# A nanobody against Pseudomonas acyl carrier protein

The target was acyl carrier protein from Pseudomonas.

Target sequence: MPARNSIDSSSKESMRAAIEIKVREVVSEVSGEDVRKVRLDSSLVSLDCEDNVEEIADAIQDEFDLDQIDDDVVEGWRTVGDICRYVLKYP

Starting nanobody, numbered sequentially along the chain: QVQLVESGGGLVQAGGSLRLSCAASGSSSFILMDGWYRQAPGKQRELVAAIFPFFGITYADSVKGRFTLSRDNAKNTVYLQMNSLKPEDTAVYYCNVLLIREYWGQGTQVTVSS

The two are predicted to dock like this:
């Protein structure tokens, strides 16, 4: 029984926020940018992360205990929000 | 990989107490929720108590005031202190940890005799 399906909507919103904060922290660490400058609509290119996207993917896998993320998914990420949506919809 | 080790179940007379423990192992420190569910014979699994690290603790109405959930972050262990136990608390109790993935313990039997 999935625990997340039994959780009320305000708890789900708070969980979403926690995930978003952690993703922003990961991108901040890899990019070297201050986390306050790393927003969901921030472009990975503008954060100088285009060459580091595999490092970001590896860190996301480790932080959230995920299976390896398909290369085509990683290659499609354009913003920090794209990463967050992937984690939030992870099967 | 996160693995869960449960302990503390058993047989107790009504009015008694038990303390359940669930120790999580693995490399991840990010947890969205941890807590306890229970399932009595012929019934669906129900939430007993859960901790959300950023939001607080939730209890099922049927256990409020009798059960206390706590966590030792240094040991990555969650505890369920069960007081004033009733026969209707008889069930298999499952530790549950939610990262993005969901992890369950093997279950521990709690039997409360009248």
């Amino acid at each position: 029984m999935p625990a997340r399906n039994s959780i009320d909507s305000s708890s789900k919103e708070s969980m979403r926020a926690a995930i978003e904060i952690k993703v922003r922290e990961v991108v901040s660490e890899v990019s070297g940018e201050d986390v306050r400058k790393v927003r969901l609509d921030s472009s990975l290119v503008s954060l100088d992360c285009e060459d580091n996207v595999e490092e970001i993917a590896d860190a996301i896998q480790d932080e959230f205990d995920l299976d390896q993320i398909d290369d085509d998914v990683v290659e499609g990420w354009r913003t920090v929000g794209d990463i967050c949506r992937y984690v939030l919809k992870y099967p | 990989q996160v693995q869960l080790v449960e302990s503390g179940g058993g047989l107790v007379q009504a009015g008694g107490s038990l303390r359940l423990s669930c120790a999580a192992s693995g490399s991840s420190s990010f947890i969205l929720m941890d807590g306890w569910y229970r399932q009595a014979p012929g019934k669906q699994r129900e939430l007993v108590a859960a901790i959300f690290p950023f939001f607080g603790i939730t209890y099922a109405d049927s256990v409020k005031g009798r059960f206390t959930l706590s966590r030792d972050n240094a040991k990555n262990t969650v505890y369920l202190q069960m007081n004033s136990l009733k026969p209707e608390d008889t069930a298999v109790y499952y530790c549950n940890v939610l990262l993005i993935r969901e992890y369950w313990g093997q279950g521990t039997q709690v039997t409360v005799s009248s």

All structures and binding outcomes here were computed, and none was confirmed by experiment.

## CDR3 and its neighbors on the target

The first variant carried Tyr103Asn, at a CDR3 position where the tyrosine had hydrogen-bonded to target Asp65. Predicted binding was severely impaired relative to the starting design, which served as the baseline. The variant could not be placed reliably on the target. Asparagine can also donate a hydrogen bond, but it may have been too short to reach the aspartate.

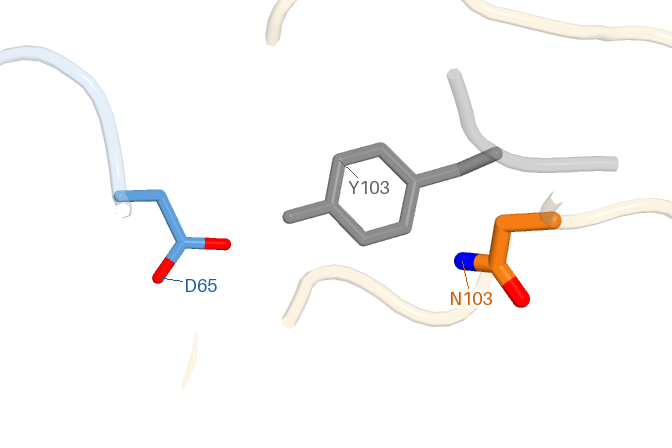
Tyr103Asn laid onto the baseline pose beside target Asp65, with the old side chain gray, the new one orange and the target blue, as in all close-ups. The close-ups each come from a single predicted structure, whose polar contacts are dashed; the text goes by what most predictions agree on, which may be fewer bonds.

Glu102Tyr replaced a binder glutamate that lay against target Pro2 and Ala3 and hydrogen-bonded to the backbone of Ala3. There was reason to expect weaker binding from this swap. No dependable pose emerged. A carboxylate is a good acceptor for backbone NH groups, and a bulky phenol was probably a poor substitute.

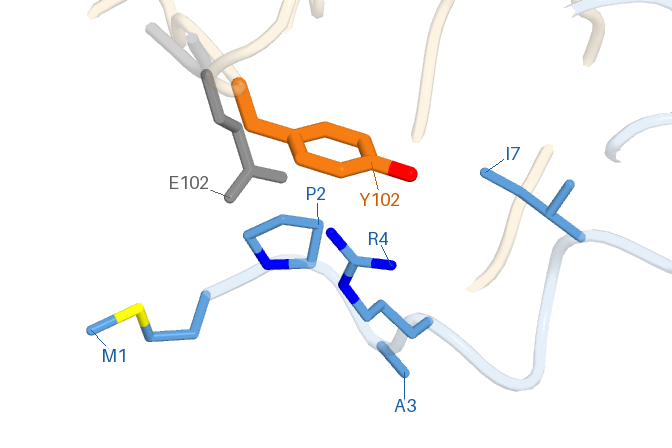
Glu102Tyr with target Met1, Pro2, Ala3, Arg4 and Ile7.

Tyr103Lys put a positive charge in place of the tyrosine bonded to target Asp65. With this swap, the complex was predicted to form less readily, and its geometry was uncertain. Lysine could in principle pair with aspartate, and it cost less than asparagine had, but neither seemed able to stand in for the rigid ring and its hydroxyl.

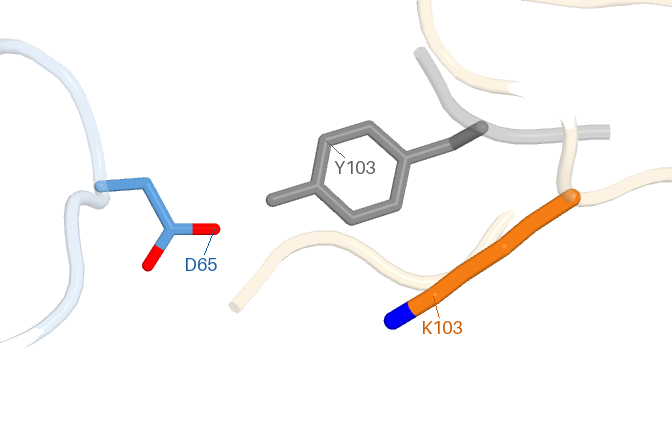
Tyr103Lys laid onto the baseline pose, with target Asp65.

Leu98Glu introduced an acid where the binder's leucine had rested against target Arg4 and Met15. Computed against the baseline, the outcome was negative for binding. The new contacts could not be established. Any attraction to the arginine was probably outweighed by the cost of stripping water from a carboxylate beside methionine.

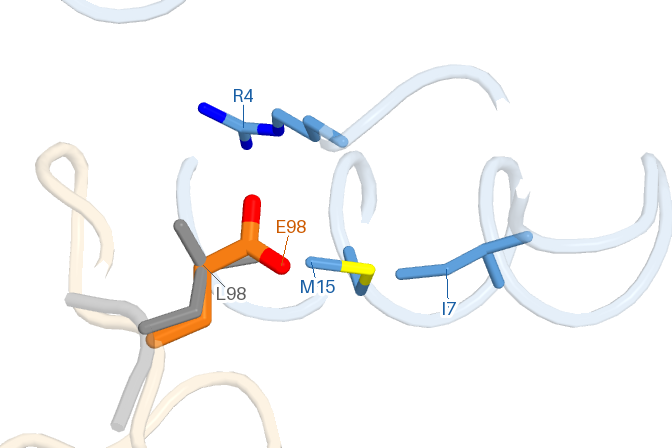
Leu98Glu with target Arg4, Ile7 and Met15.

Glu102Gly removed the side chain that had met target Pro2 and Ala3. Modelled binding was greatly impaired, and no trustworthy arrangement was found. Like tyrosine, glycine lacked the carboxylate, but it also offered no packing surface and may have loosened CDR3, which could account for the larger loss.

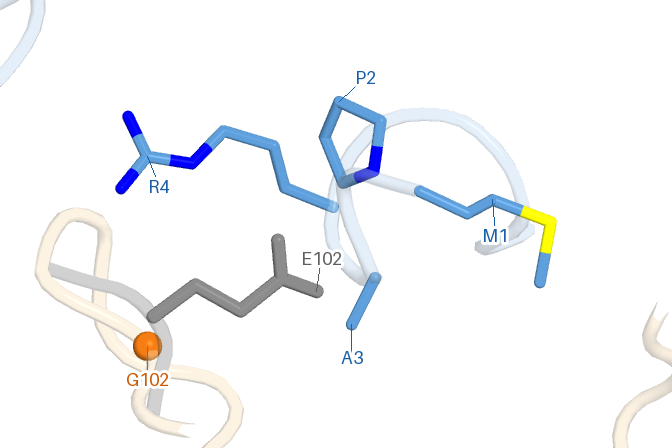
Glu102Gly laid onto the baseline pose, with target Met1, Pro2, Ala3 and Arg4.

## CDR1 beside the target helices

Phe30Leu altered a binder residue whose ring touched Ala18, Ile19, Lys22 and Phe64, all in target helices. The swap was expected to weaken binding. The variant's placement was unresolved, but leucine, though still hydrophobic, probably covered too little of this broad patch.

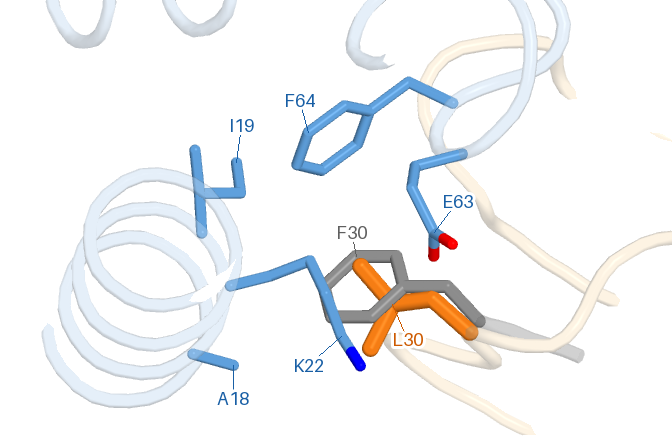
Phe30Leu with target Ala18, Ile19, Lys22, Glu63 and Phe64.

Ser29Gly trimmed the neighboring binder serine, which had only grazed target Glu63. The complex was predicted to form more readily, and this variant became the baseline.

Gly29 itself merely brushed target Glu63 and Asp65, but contacts changed elsewhere. Binder Arg45, Phe55 and Glu102 gained contacts with target Pro2, Ala17 and Arg4, respectively. Binder Phe30 left target Phe64, and binder Tyr37 lost both its contact with target Ala3 and its hydrogen bond to target Ser6. Glycine permits backbone angles that serine disfavors, so the benefit may have come from letting CDR1, and the binder with it, settle differently.

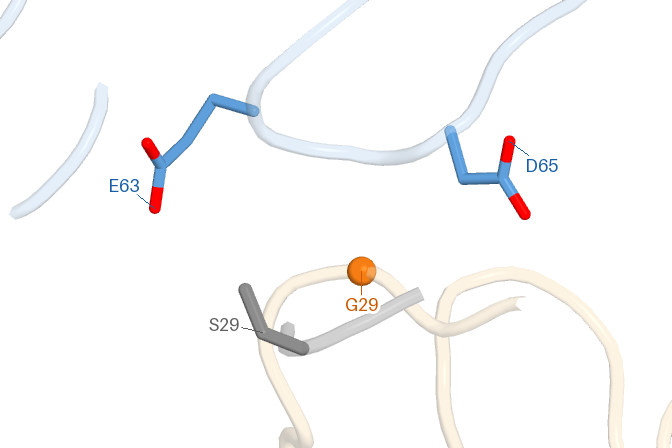
Ser29Gly with target Glu63 and Asp65, the previous binder laid onto the new pose.

## CDR2 and the surface around target Met15

Leu98Glu was tried again on the Gly29 baseline, where the leucine lay against target Met15 alone. The computed outcome was strongly negative for binding, with no reliable pose. A loss in both backgrounds suggested that this nonpolar site accommodated a charge poorly.

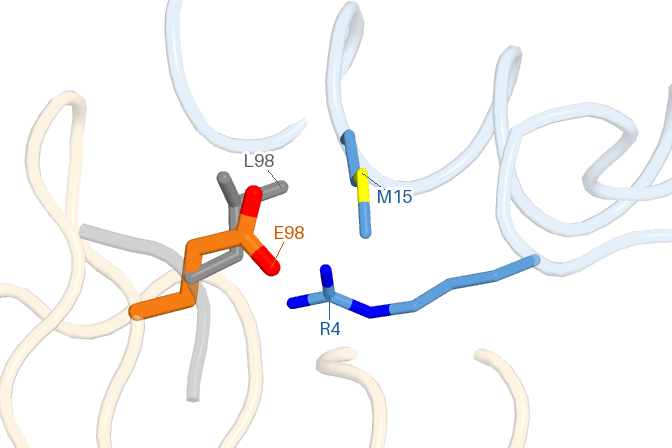
Leu98Glu in the Gly29 background, with target Arg4 and Met15.

Thr58Asp changed a CDR2 residue that had no persistent contact with the target. Predicted binding was preserved, and the baseline was left as it was. The aspartate likewise found no lasting partner, which probably explained why its charge was tolerated. Contacts of binder Arg45 with target Pro2 and binder Glu102 with target Arg4 disappeared at no evident cost.

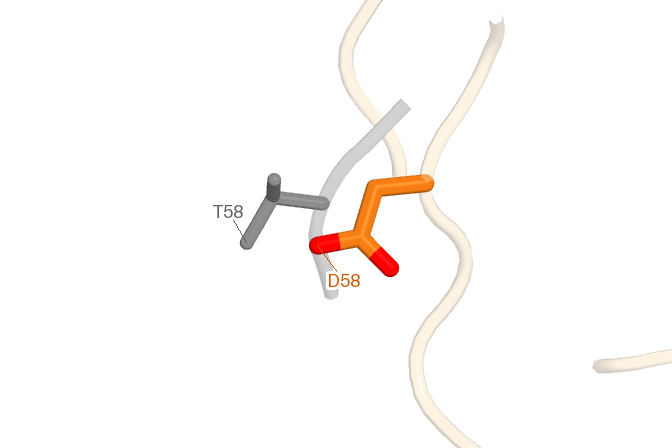
Thr58Asp, with no target residue near enough to be drawn.

Phe52Asn exchanged a CDR2 ring that covered target Ser11, Ser14 and Met15 for a small amide. There was reason to expect much weaker binding. The modelling gave no clear binding mode. Although serines offer hydrogen bonds, this stretch of helix seemed to favor a broad nonpolar surface laid across it.

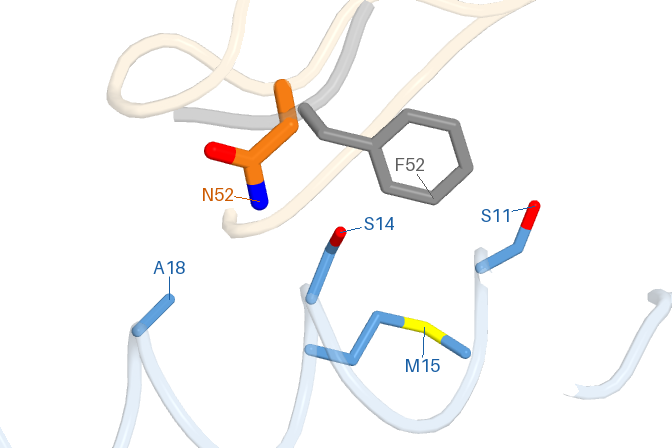
Phe52Asn laid onto the baseline pose, with target Ser11, Ser14, Met15 and Ala18.

Leu32Phe enlarged a CDR1 side chain that touched target Met15 and Ile19. With this swap, the complex was predicted to form far more readily, and the baseline now carried both Ser29Gly and Leu32Phe.

Phe32 kept the leucine's partners and also reached target Ala18 and Phe64. Binder Phe30 regained target Phe64, binder Leu98 met target Ile7, and binder Arg101 hydrogen-bonded to the backbone of target Pro91. In exchange, binder Arg45, Ile100 and Glu102 parted from target Pro2, Phe64 and Arg4, respectively. The ring probably filled the hydrophobic space between the target helices more completely than leucine had.

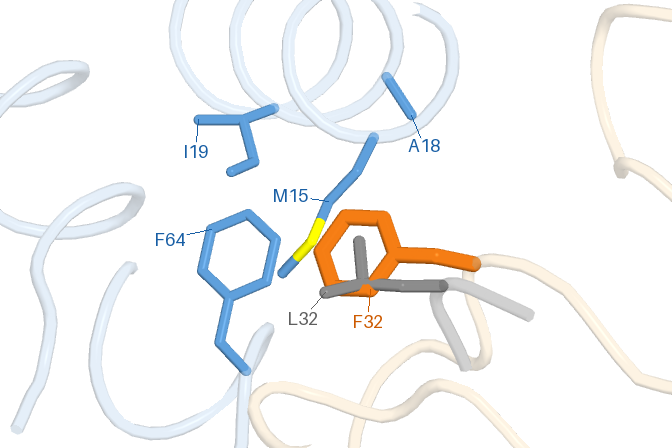
Leu32Phe with target Met15, Ala18, Ile19 and Phe64.

Leu98Tyr placed a ring at another binder leucine, by now in contact with target Ile7 and Met15. Computed against the new baseline, the outcome was strongly negative for binding.

Tyr98 touched the same partners, but the pose shifted. Binder Phe32 lost target Ile19 and Phe64, and binder Phe52 lost target Ser11, while binder Phe30 picked up target Ala18, Ile19 and Glu63. The tyrosine may have acted as a wedge, displacing rings that had been well seated. Added bulk could thus spoil an interface even when the swapped residue kept its contacts.

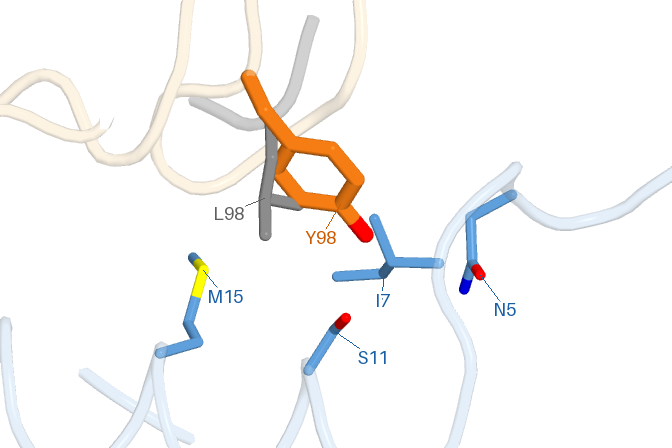
Leu98Tyr with target Asn5, Ile7, Ser11 and Met15.

Met33Leu changed a CDR1 residue that had touched target Ala3 and Met15 in the starting design but had no consistent partner in this baseline. Predicted binding was severely impaired, and the variant had no well-defined pose. The baseline contacts did not explain the loss, though an indirect effect on loop shape was possible.

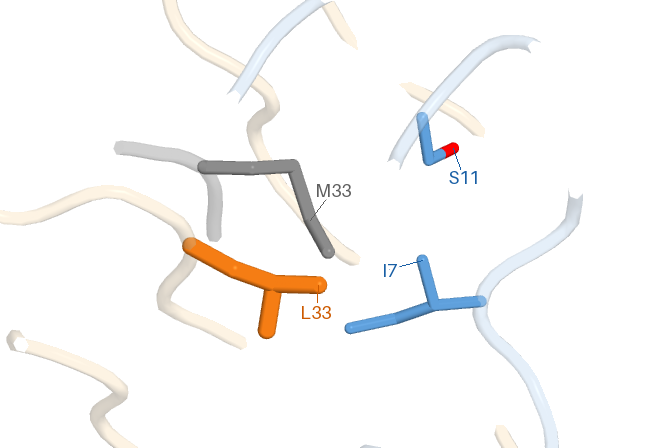
Met33Leu with target Ile7 and Ser11.

Phe54Gly removed a CDR2 ring that sat against target Ala18, Ile21 and Lys22. Binding was expected to be much weaker. No new contacts could be assigned with confidence. Glycine presumably left this helical surface uncovered, including the hydrocarbon stem of the lysine, and may also have made the loop more mobile.

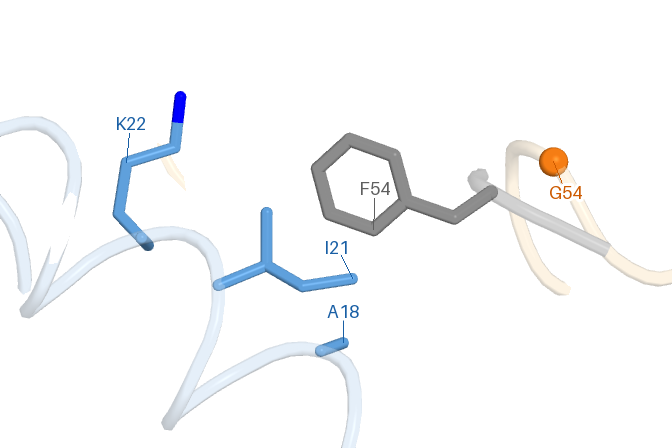
Phe54Gly with target Ala18, Ile21 and Lys22.

## CDR3 between the target's two ends

Arg101His replaced the binder arginine that hydrogen-bonded to the backbone of target Pro91. The complex was predicted to form about as readily as before, and the swap was not carried forward. His101 kept that bond and leaned on target Tyr90, while binder Glu102 lost contact with target Ser6. The retained hydrogen bond may have mattered more than arginine's length or full charge.

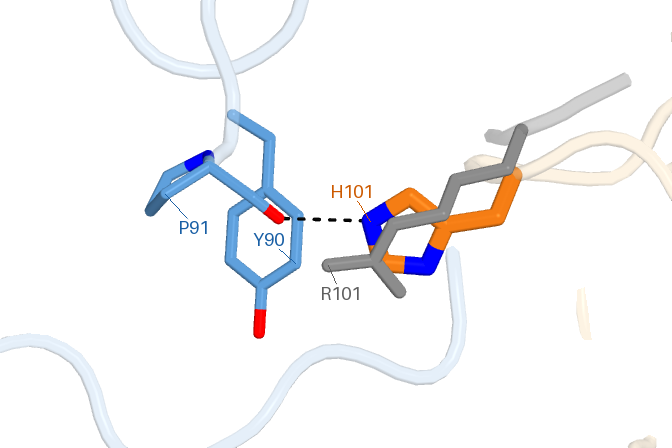
Arg101His with target Tyr90 and Pro91.

Ile100Leu moved the branch point of a binder side chain nestled among target Leu66, Val87 and Tyr90. The computed comparison with the baseline was strongly negative for binding, and the pose could not be determined. Because these isomers are alike in size and hydrophobicity, shape was the likely cause, either in the fit to the target or in the way isoleucine's beta branch restrained the loop.

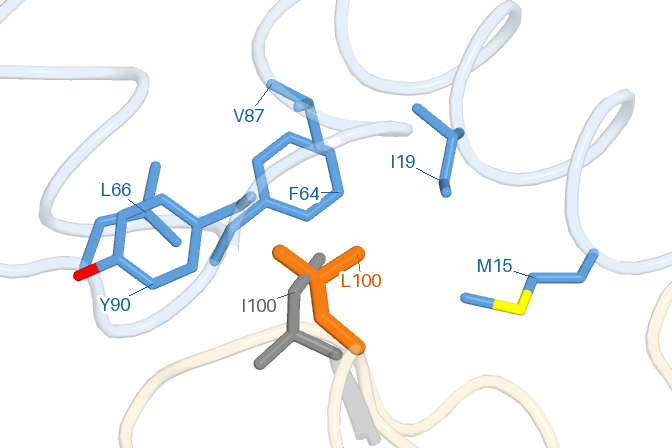
Ile100Leu with target Met15, Ile19, Phe64, Leu66, Val87 and Tyr90.

Glu102Asp shortened the binder glutamate, which in this baseline lay along target Ser6 and Ile7 and hydrogen-bonded to the backbone of Ile7. Modelled binding was greatly impaired, with no credible placement. Aspartate kept the charge but lacked one methylene. Together with the tyrosine and glycine variants, this suggested that the position needed a carboxylate held at glutamate's reach.

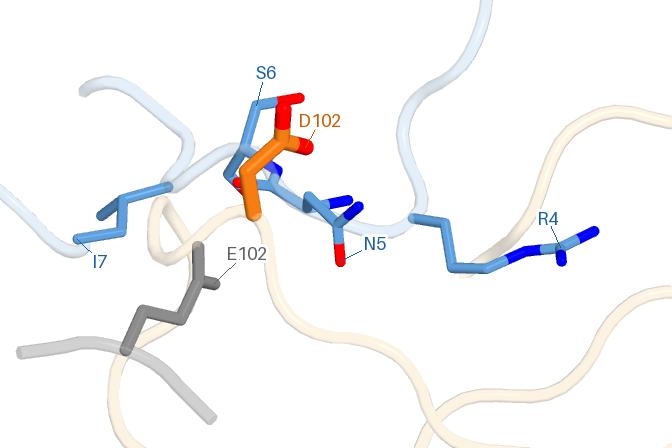
Glu102Asp laid onto the baseline pose, with target Arg4, Asn5, Ser6 and Ile7.

## The interface as a whole

The best design combined Ser29Gly and Leu32Phe. It was predicted to bind far better than the starting nanobody, and its interface was modelled with confidence.

Final sequence: QVQLVESGGGLVQAGGSLRLSCAASGSSGFIFMDGWYRQAPGKQRELVAAIFPFFGITYADSVKGRFTLSRDNAKNTVYLQMNSLKPEDTAVYYCNVLLIREYWGQGTQVTVSS

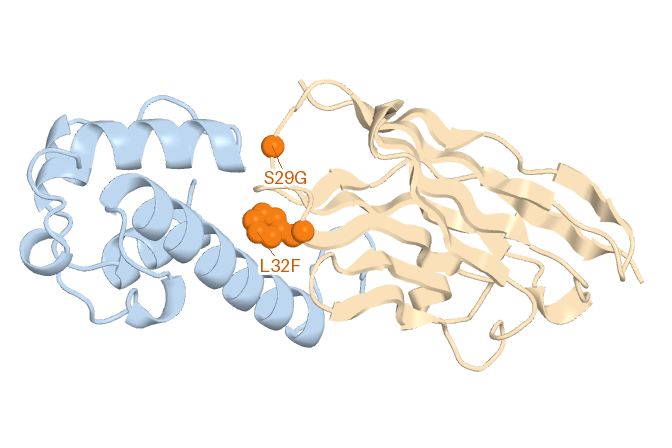
The final complex, with the target pale blue, the binder pale orange and the swapped residues Gly29 and Phe32 as orange spheres.

The predictions favored a binder that covered the target's helices with aromatic rings. Binder Phe32 spanned target Met15, Ala18, Ile19 and Phe64, with binder Phe30 alongside on target Lys22 and Phe64. In CDR2, Phe52 and Phe54 followed the target helix from Ser11 to Lys22, joined by Phe55, which was never varied. Glycine was preferred to serine at binder position 29, probably for its backbone freedom.

In CDR3, the predictions favored an exact fit: leucine at 98 against target Ile7 and Met15, isoleucine at 100 against target Leu66, Val87 and Tyr90, and glutamate at 102 to reach the backbone of the target's N-terminal loop. Binder Met33 and Tyr103 were also best retained, although neither was among the final contacts and Tyr103 was varied only in the starting design. Binder positions 58 and 101 tolerated aspartate and histidine, respectively, without gain.

The swaps to avoid, by these predictions, were smaller side chains at binder positions 30, 52 and 54, an acid or a bulky ring at 98, and even the seemingly conservative Met33Leu, Ile100Leu and Glu102Asp.